The target is a low molecular weight protein arginine phosphatase from Tissierellia.

Target sequence: MNILFVCTGNTCRSPMAAALLQDMARKEGVDIKVKSAGIFAQPGQGATQGAIQALKQEGIDIADTHRASPVSADLLEEADIILTMGTSHKEALMAKFKSVNGRVYTLKEYAYGVKGDIDDPFGGNLDIYNKTKEDIKEALREIINRRRYNEDWNR

Starting binder sequence: MRLSDEELDEVAREILALAKERGLTPEQAAEAADIVFGGMGEEEAVVLAALKEAGLEPLAREELREIFEGMSPDDRVSAIARLFRRVREEEQ

Co-folded model of the target and the binder:
């Protein structure tokens, strides 16, 4: 299963979500491949220091490997599911790219079936980044649990 | 702090009004705003080349930049989404 995470700049929320899910999927033996992109990403930009530091607390290092990618038709087409950090990103993708019909959800909508956004930690300190990280992790755990259940059924 | 729904709608209306004043369609306004916003952080030449290829250089680039200056990145995304939605509504 190919999952694409989308936020605004692809330097904070979506890189954290992608790295966390990839790590969880590897540890749980779940077949998920993850990418991330930004609606207004500057190509090649690294993750913010807050995102890098928050992920290091999880044993994950993206400092030298993450490079921001703009959303593109090719990335959207490759993805089986597109998960946005917020409602604004979902609305923008649907407004700009007709091909995403029925494949775009906010992360909280997909995880919990309810409306909700992942707050932007931009401009915040490490405590704010950690709160955003934990909000993301909680939602991702629901996704992993659901996927592992489905894979057990298909064995 | 995030802008309210009413404030975001006002931004979209302002962009459309500017485009109409310049003799541009709502679709052209949405495309120009998207290029300018997507280009914040790019070299000026890259943004100008994208506008020129789309035939949008006459749209007041500096005025669009002023409208979006000081908005959070997520508010800019919300404004663009509302702008594209309003364009679709006017086509109906």
């Amino acid at each position: 299963m190919n999952i694409l995470f989308v936020c605004t700049g692809n330097t904070c929320r979506s890189p954290m979500a992608a790295a966390l899910l990839q790590d969880m999927a590897r540890k749980e033996g779940v077949d998920i491949k993850v990418k991330s992109a930004g609606i207004f990403a500057q190509p090649g930009q690294g993750a913010t220091q807050g995102a890098i530091q928050a992920l290091k607390q999880e044993g994950i290092d993206i400092a030298d490997t993450h490079r921001a990618s703009p959303v593109s038709a090719d990335l959207l087409e490759e993805a089986d599911i597109i998960l946005t950090m917020g409602t604004s990103h979902k609305e923008a993708l649907m407004a700009k790219f007709k091909s995403v019909n029925g494949r775009v959800y906010t992360l909280k909508e997909y995880a919990y079936g309810v409306k909700g956004d992942i707050d932007d930690p931009f401009g915040g300190n490490l405590d704010i980044y950690n709160k955003t990280k934990e909000d993301i992790k909680e939602a991702l755990r629901e996704i992993i649990n659901r996927r592992r259940y489905n894979e057990d059924w298909n064995r | 702090m995030r802008l309210s729904d009413e404030e975001l709608d006002e931004v979209a209306r302002e962009i459309l009004a500017l485009a109409k004043e310049r003799g541009l369609t709502p679709e052209q306004a949405a495309e120009a705003a998207d290029i300018v916003f997507g280009g914040m952080g790019e070299e000026e030449a890259v943004v100008l080349a994208a506008l020129k290829e789309a035939g949008l250089e006459p749209l007041a680039r500096e005025e669009l930049r002023e409208i979006f200056e000081g908005m959070s990145p997520d508010d800019r995304v919300s404004a663009i989404a509302r702008l594209f939605r309003r364009v679709r509504e006017e086509e109906q």

All structures and effects on binding described here come from computation, not from experiment.

The first variant makes two edits, D34Y and V77A, to the starting design, which serves as the template until a variant outperforms it. The binder's D34, in helix 2, forms a salt bridge with target K96, while V77, in helix 5, nestles among target T8, I39, F40, S88 and H89. The variant is a far poorer predicted binder, and its position on the target is too uncertain to read contacts from. Removing a charge pair and shrinking a central side chain could each be responsible.

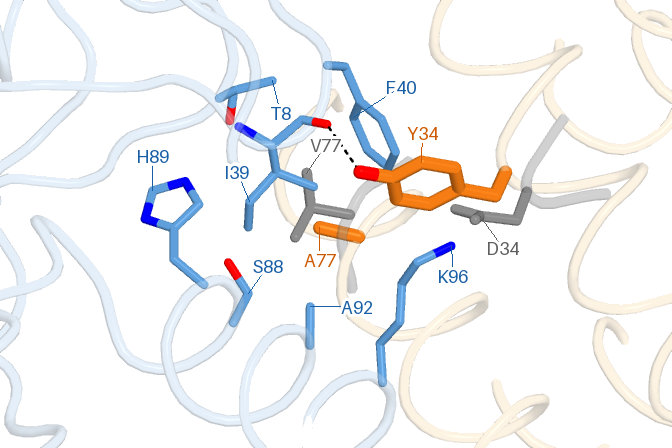
V77A and D34Y beside target T8, I39, F40, S88, H89 and K96, with old side chains in gray, new ones in orange and target residues in blue. Here and below, any dashes link polar atoms that lie close in one sampled model; the text goes by what most predictions agree on, which may be fewer bonds.

Next come F37I and V77S. In the template, F37 of helix 2 rests against target F40, which V77 also touches. Together the edits are expected to hurt, and no reliable bound arrangement emerges. Serine may be too small and polar to replace valine beside the target's I39 and F40, though its effect cannot be separated from that of F37I.

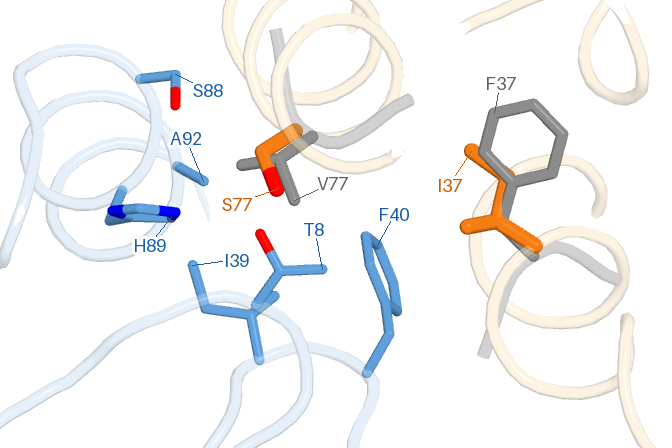
V77S and F37I near target T8, I39, F40, S88 and H89.

E42Q and R76Y alter the fringe of the interface, where the binder's loop residue E42 grazes target Q42 and R76 of helix 5 brushes target F40. The result is a poorer predicted binder that cannot be placed with confidence. Such light original contacts do not explain the loss.

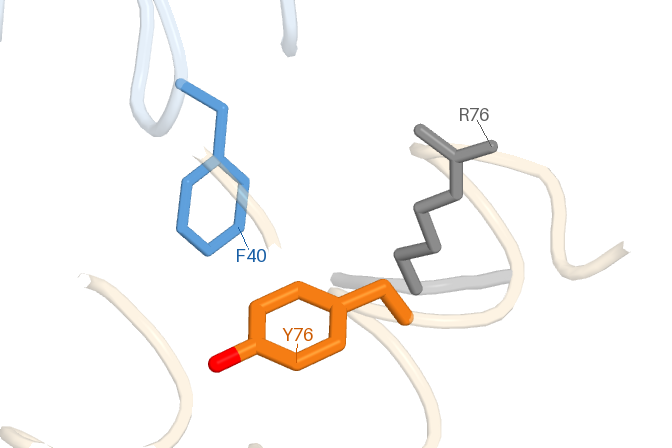
R76Y next to target F40.

V77F and A81I enlarge two side chains on the same face of helix 5: the central valine, and an alanine that lies against target E91 and A92. This pair is expected to hurt badly. The model finds no dependable way to seat the binder, plausibly because the extra bulk holds the helix away from the target.

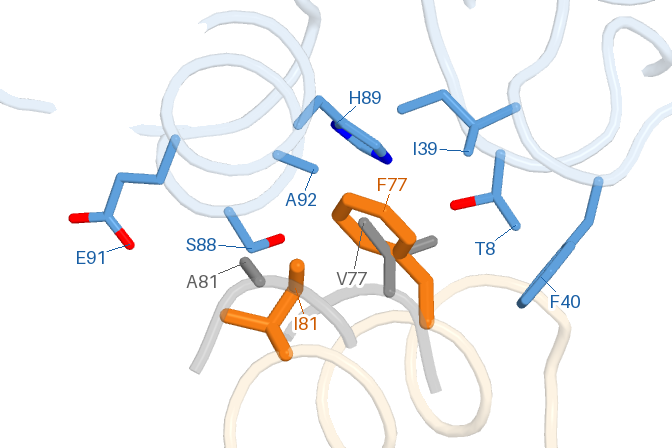
V77F and A81I among target I39, F40, S88, H89, E91 and A92.

The next variant combines D34L, F37M and R85E. The binder's D34 and R85 form salt bridges with target K96 and E91, respectively, and F37 leans on target F40. It is a much poorer predicted binder, with no trustworthy docked structure. Leucine cannot pair with a lysine's charge, and a glutamate at 85 could repel E91, but the blame cannot be assigned to one edit.

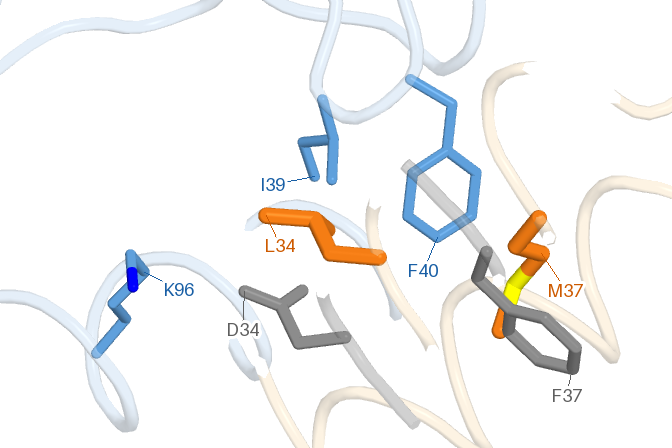
D34L and F37M near target I39, F40 and K96.

F84R is tried alone, replacing a helix 5 ring that lies across target A95 and K96. On this template, the edit is expected to hurt. The new contacts are uncertain, and the binder as it stands may depend on that ring's packing to hold its position.

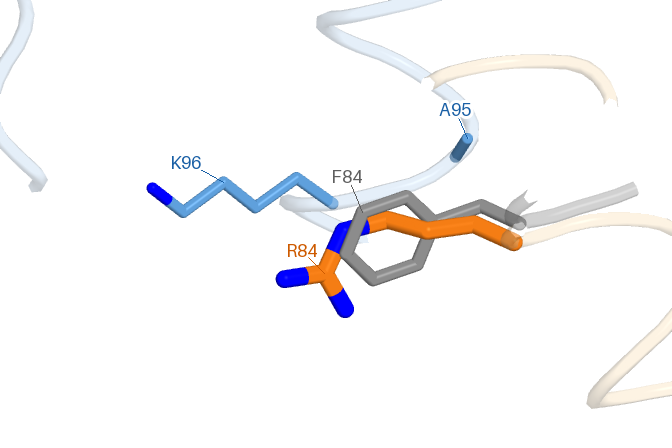
F84R beside target A95 and K96.

L48D changes a helix 3 residue with no lasting target contact, and P73G removes a proline in helix 5 that presses on target T8. The variant is a better predicted binder and becomes the template. D48 stays clear of the target, while G73 only skims T8. Losing the proline ring may let the helix settle more comfortably, although an indirect effect of D48 is also possible.

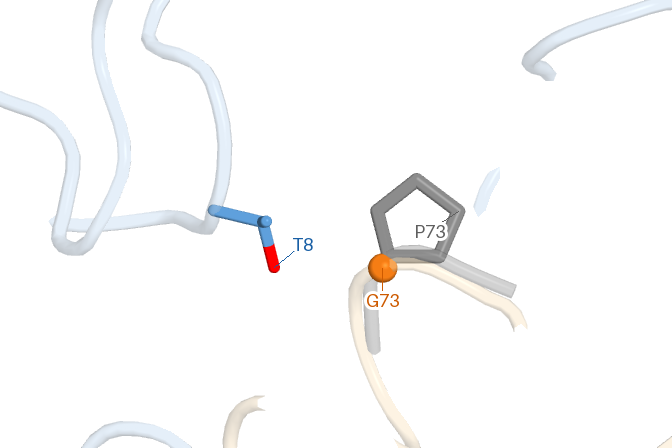
P73G next to target T8.

R85K shortens the binder side chain that forms a salt bridge with target E91, while keeping its positive charge. The variant is neither a better nor a poorer predicted binder to any clear degree, so the template stays. K85 makes no persistent contact with the target. Since the bridge disappears at no evident cost, it probably contributes little.

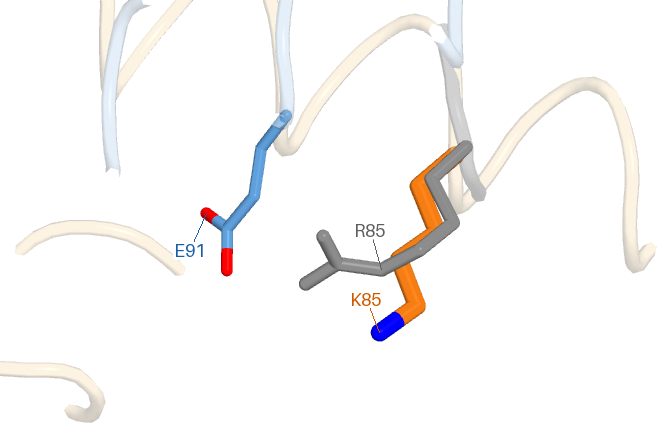
R85K beside target E91.

G38N, F84Q and R85F arrive together. The backbone of the binder's G38, in helix 2, hydrogen-bonds to target Q42, F84 covers target A95 and K96, and R85 pairs with target E91. The combination is expected to hurt severely, and the binding arrangement becomes uncertain. Because the R85 bridge appears dispensable, likelier causes are crowding at 38, lost packing at 84 or a poorly accommodated ring at 85.

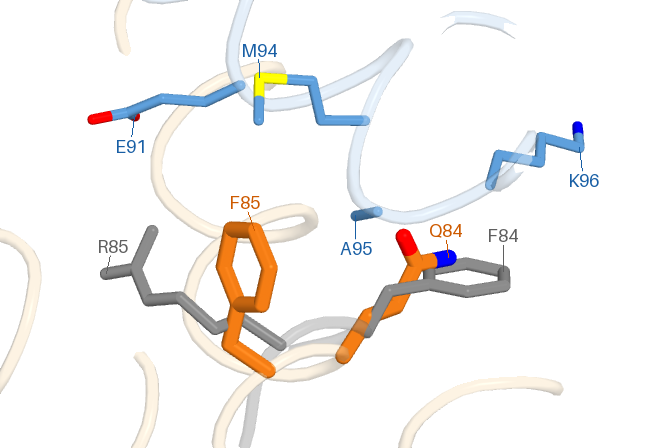
R85F and F84Q near target E91, M94, A95 and K96.

F37G strips away the binder ring that rests on target F40. This single edit gives a far better predicted binder, which takes over as the template. G37 hardly touches F40, so new contacts at this position do not account for the gain. One reading is that a bulky side chain here obstructs the best fit around F40, which would also be consistent with the earlier isoleucine and methionine variants.

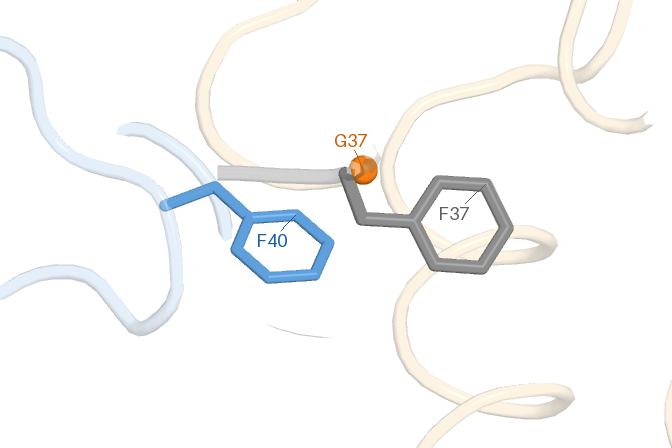
F37G next to target F40.

D34N keeps the approximate shape of the binder's aspartate but removes the charge that pairs with target K96. The edit is expected to hurt. N34 makes only glancing contact with target F40 and K96, and the salt bridge is gone. With so little else altered, this is good evidence that the negative charge itself matters.

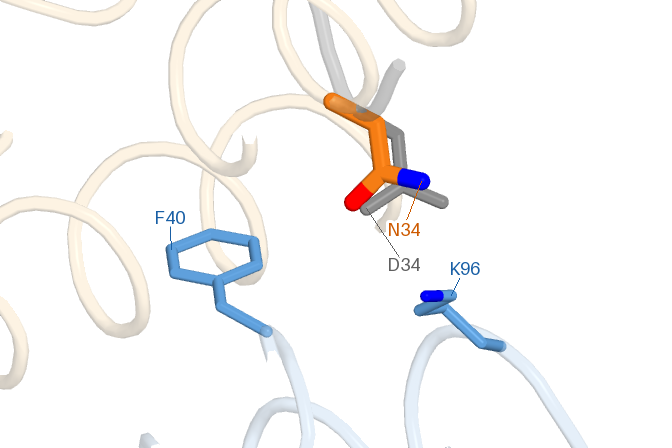
D34N near target F40 and K96.

The following variant carries E42Y, S78Y and F84H. In the template, E42 lies against target Q42, S78 of helix 5 just reaches target S88, and F84 spans target A95 and K96. A poorer predicted binder results. Y42 still meets Q42 and Y78 packs against target S88 and E91, but H84 keeps only the K96 contact. The binder's R88 also loses its hydrogen bond to the backbone of target M94. The added packing seemingly fails to offset the losses at this end of helix 5.

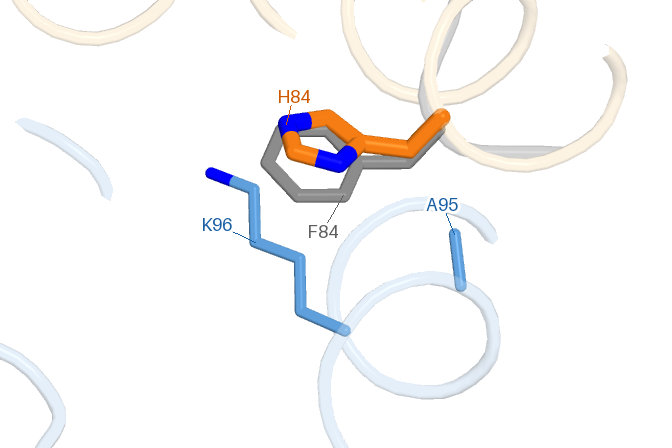
F84H beside target A95 and K96.

G37F and G73P restore two starting residues, joined by E14Q in helix 1. The template's G37 lightly touches target F40, G73 grazes target T8 and F40, and E14 has no stable target contact. These edits are expected to hurt greatly. F37 again packs against F40 and P73 against T8, while Q14 stays off the interface. The loss mirrors the earlier gains and suggests that room at 37, and perhaps at 73, is worth more than those contacts.

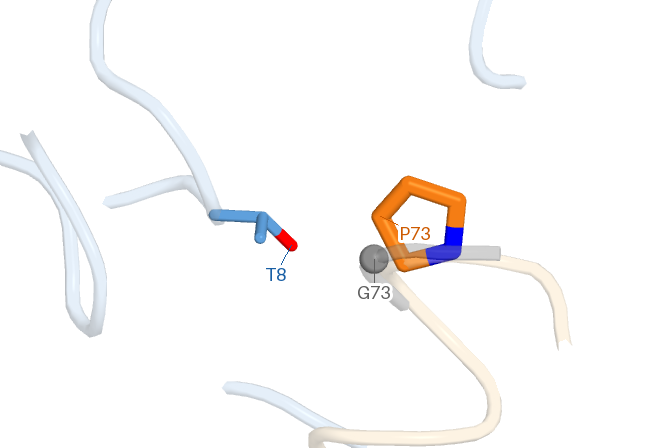
G73P next to target T8.

D34Y is now paired with R88D. The binder's D34 holds the salt bridge to target K96, while R88, in helix 5, hydrogen-bonds to the backbone of target M94 and lies along target K98. The variant is a much poorer predicted binder. Y34 packs against target I39 and K96, and new salt bridges join binder D88 to target K98 and binder E31 to target K96. However, the binder's D74 loses a hydrogen bond to target H89, and F84 slips off K96. The new charge pairs apparently cannot make up for the original contacts.

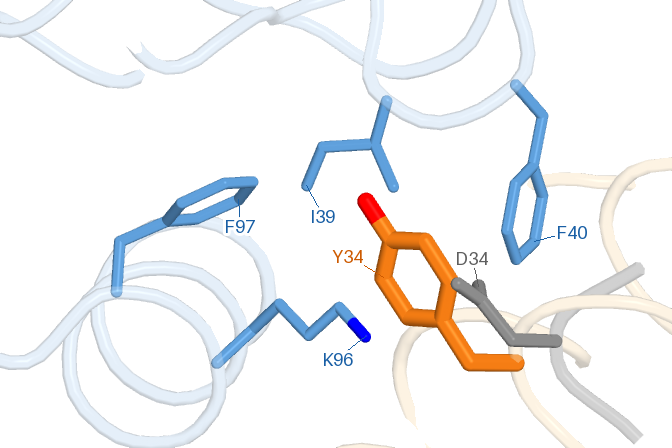
D34Y among target I39, F40, K96 and F97.

E42Q, L59V and F84R are applied together. The binder's E42 rests on target Q42, L59 sits in a loop without steady target contact, and F84 covers target A95 and K96. The set is expected to help, and this variant is the new template. The binder's Q42 keeps its contact with target Q42, V59 remains off the interface, and V77 no longer packs against target T8. R84 lies over A95 and K96, probably using its long aliphatic stem, despite bringing its positive charge close to the lysine's.

These contacts do not explain the gain, and no single edit can take the credit. F84R alone was expected to hurt the starting design, as was E42Q with R76Y. The effect of an edit may therefore depend on its companions and on the template that receives it.

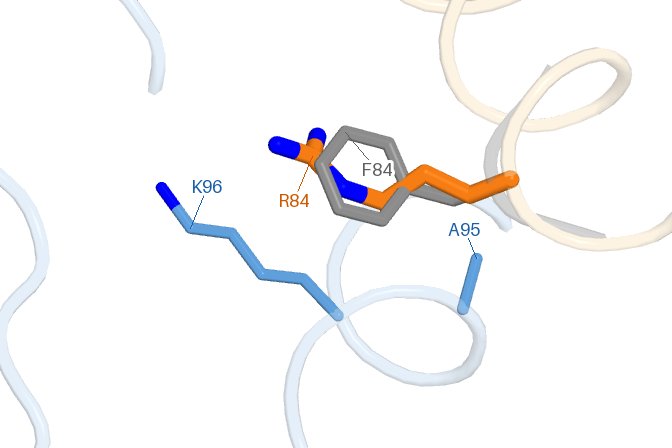
F84R beside target A95 and K96 in the template carrying both glycine edits.

V77Y and R88H both change helix 5. Here V77 fits among target I39, F40, S88 and H89, and R88 bonds to the backbone of target M94 while touching target A95 and K98. The outcome is a far poorer predicted binder whose placement is unresolved. Tyrosine may overfill the valine's site, and histidine may be too short to reach M94.

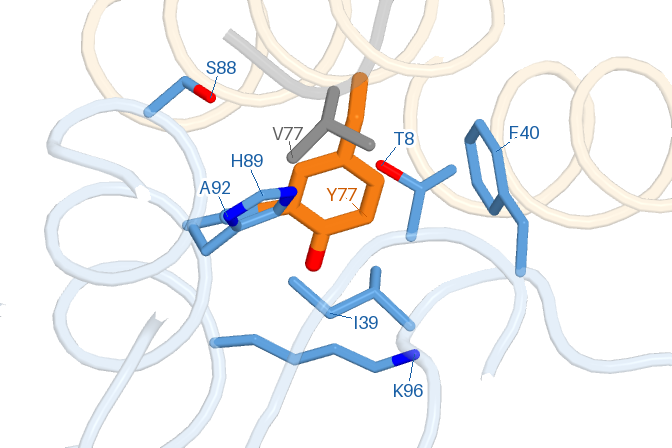
V77Y among target T8, I39, F40, S88, H89 and A92.

G73L adds a side chain where the binder's glycine skims target T8 and F40, and R84D reverses the charge of the residue lying over target A95 and K96. The pair is expected to hurt heavily, leaving no convincing bound structure. Aspartate might seem a natural partner for K96, but it offers little surface for packing, and leucine may crowd the space at 73. Either could be the cause.

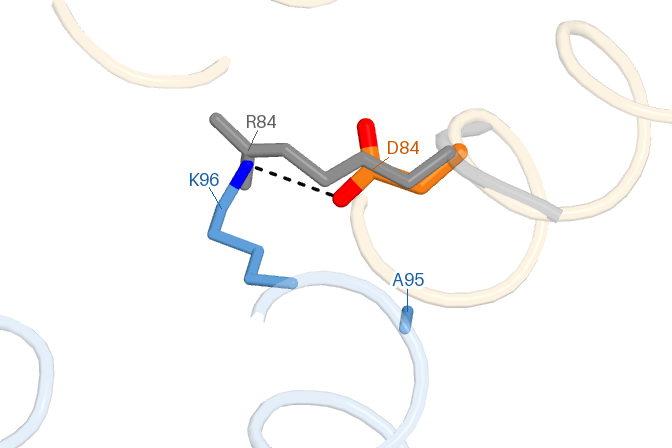
R84D near target A95 and K96.

The best design overall carries F37G, E42Q, L48D, L59V, P73G and F84R. It is a far better predicted binder than the starting design, and its interface is modelled with confidence.

Final binder sequence: MRLSDEELDEVAREILALAKERGLTPEQAAEAADIVGGGMGQEEAVVDAALKEAGLEPVAREELREIFEGMSGDDRVSAIARLRRRVREEEQ

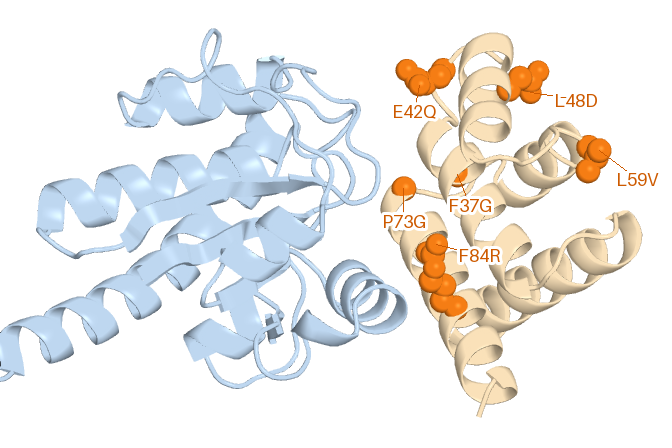
The final complex, with the target in pale blue, the binder in pale orange and side chains that differ from the start as orange spheres.

Against this target, the predictions favor a binder whose helix 5 lies close to the surface. Compact V77 fits among target I39, F40, S88 and H89, A81 rests on target E91 and A92, and R76 and I80 pack against target F40. Every variant that shrinks or enlarges V77 is a poorer predicted binder, though each includes another edit. Glycine is clearly favored at binder position 37, and more tentatively at 73.

Around this core, the predictions favor a negative charge at binder position 34 to pair with target K96. The best design also keeps D74, which hydrogen-bonds to target T8 and H89 and forms a salt bridge with target R13, despite lying near target D120. The backbone of binder G38 bonds to target Q42, and the long R88 reaches the backbone of target M94. Position 84 appears to need enough side chain to cover target A95 and K96, either phenylalanine or, in the right context, arginine. The bridge from binder R85 to target E91 seems optional.

The changes to avoid, according to the predictions, are neutralizing D34, putting bulk at 37 or 73, resizing V77 or enlarging A81, and shortening the side chains at 84 and 88. Of these, the cases for D34 and position 37 are the firmest, because single edits support them.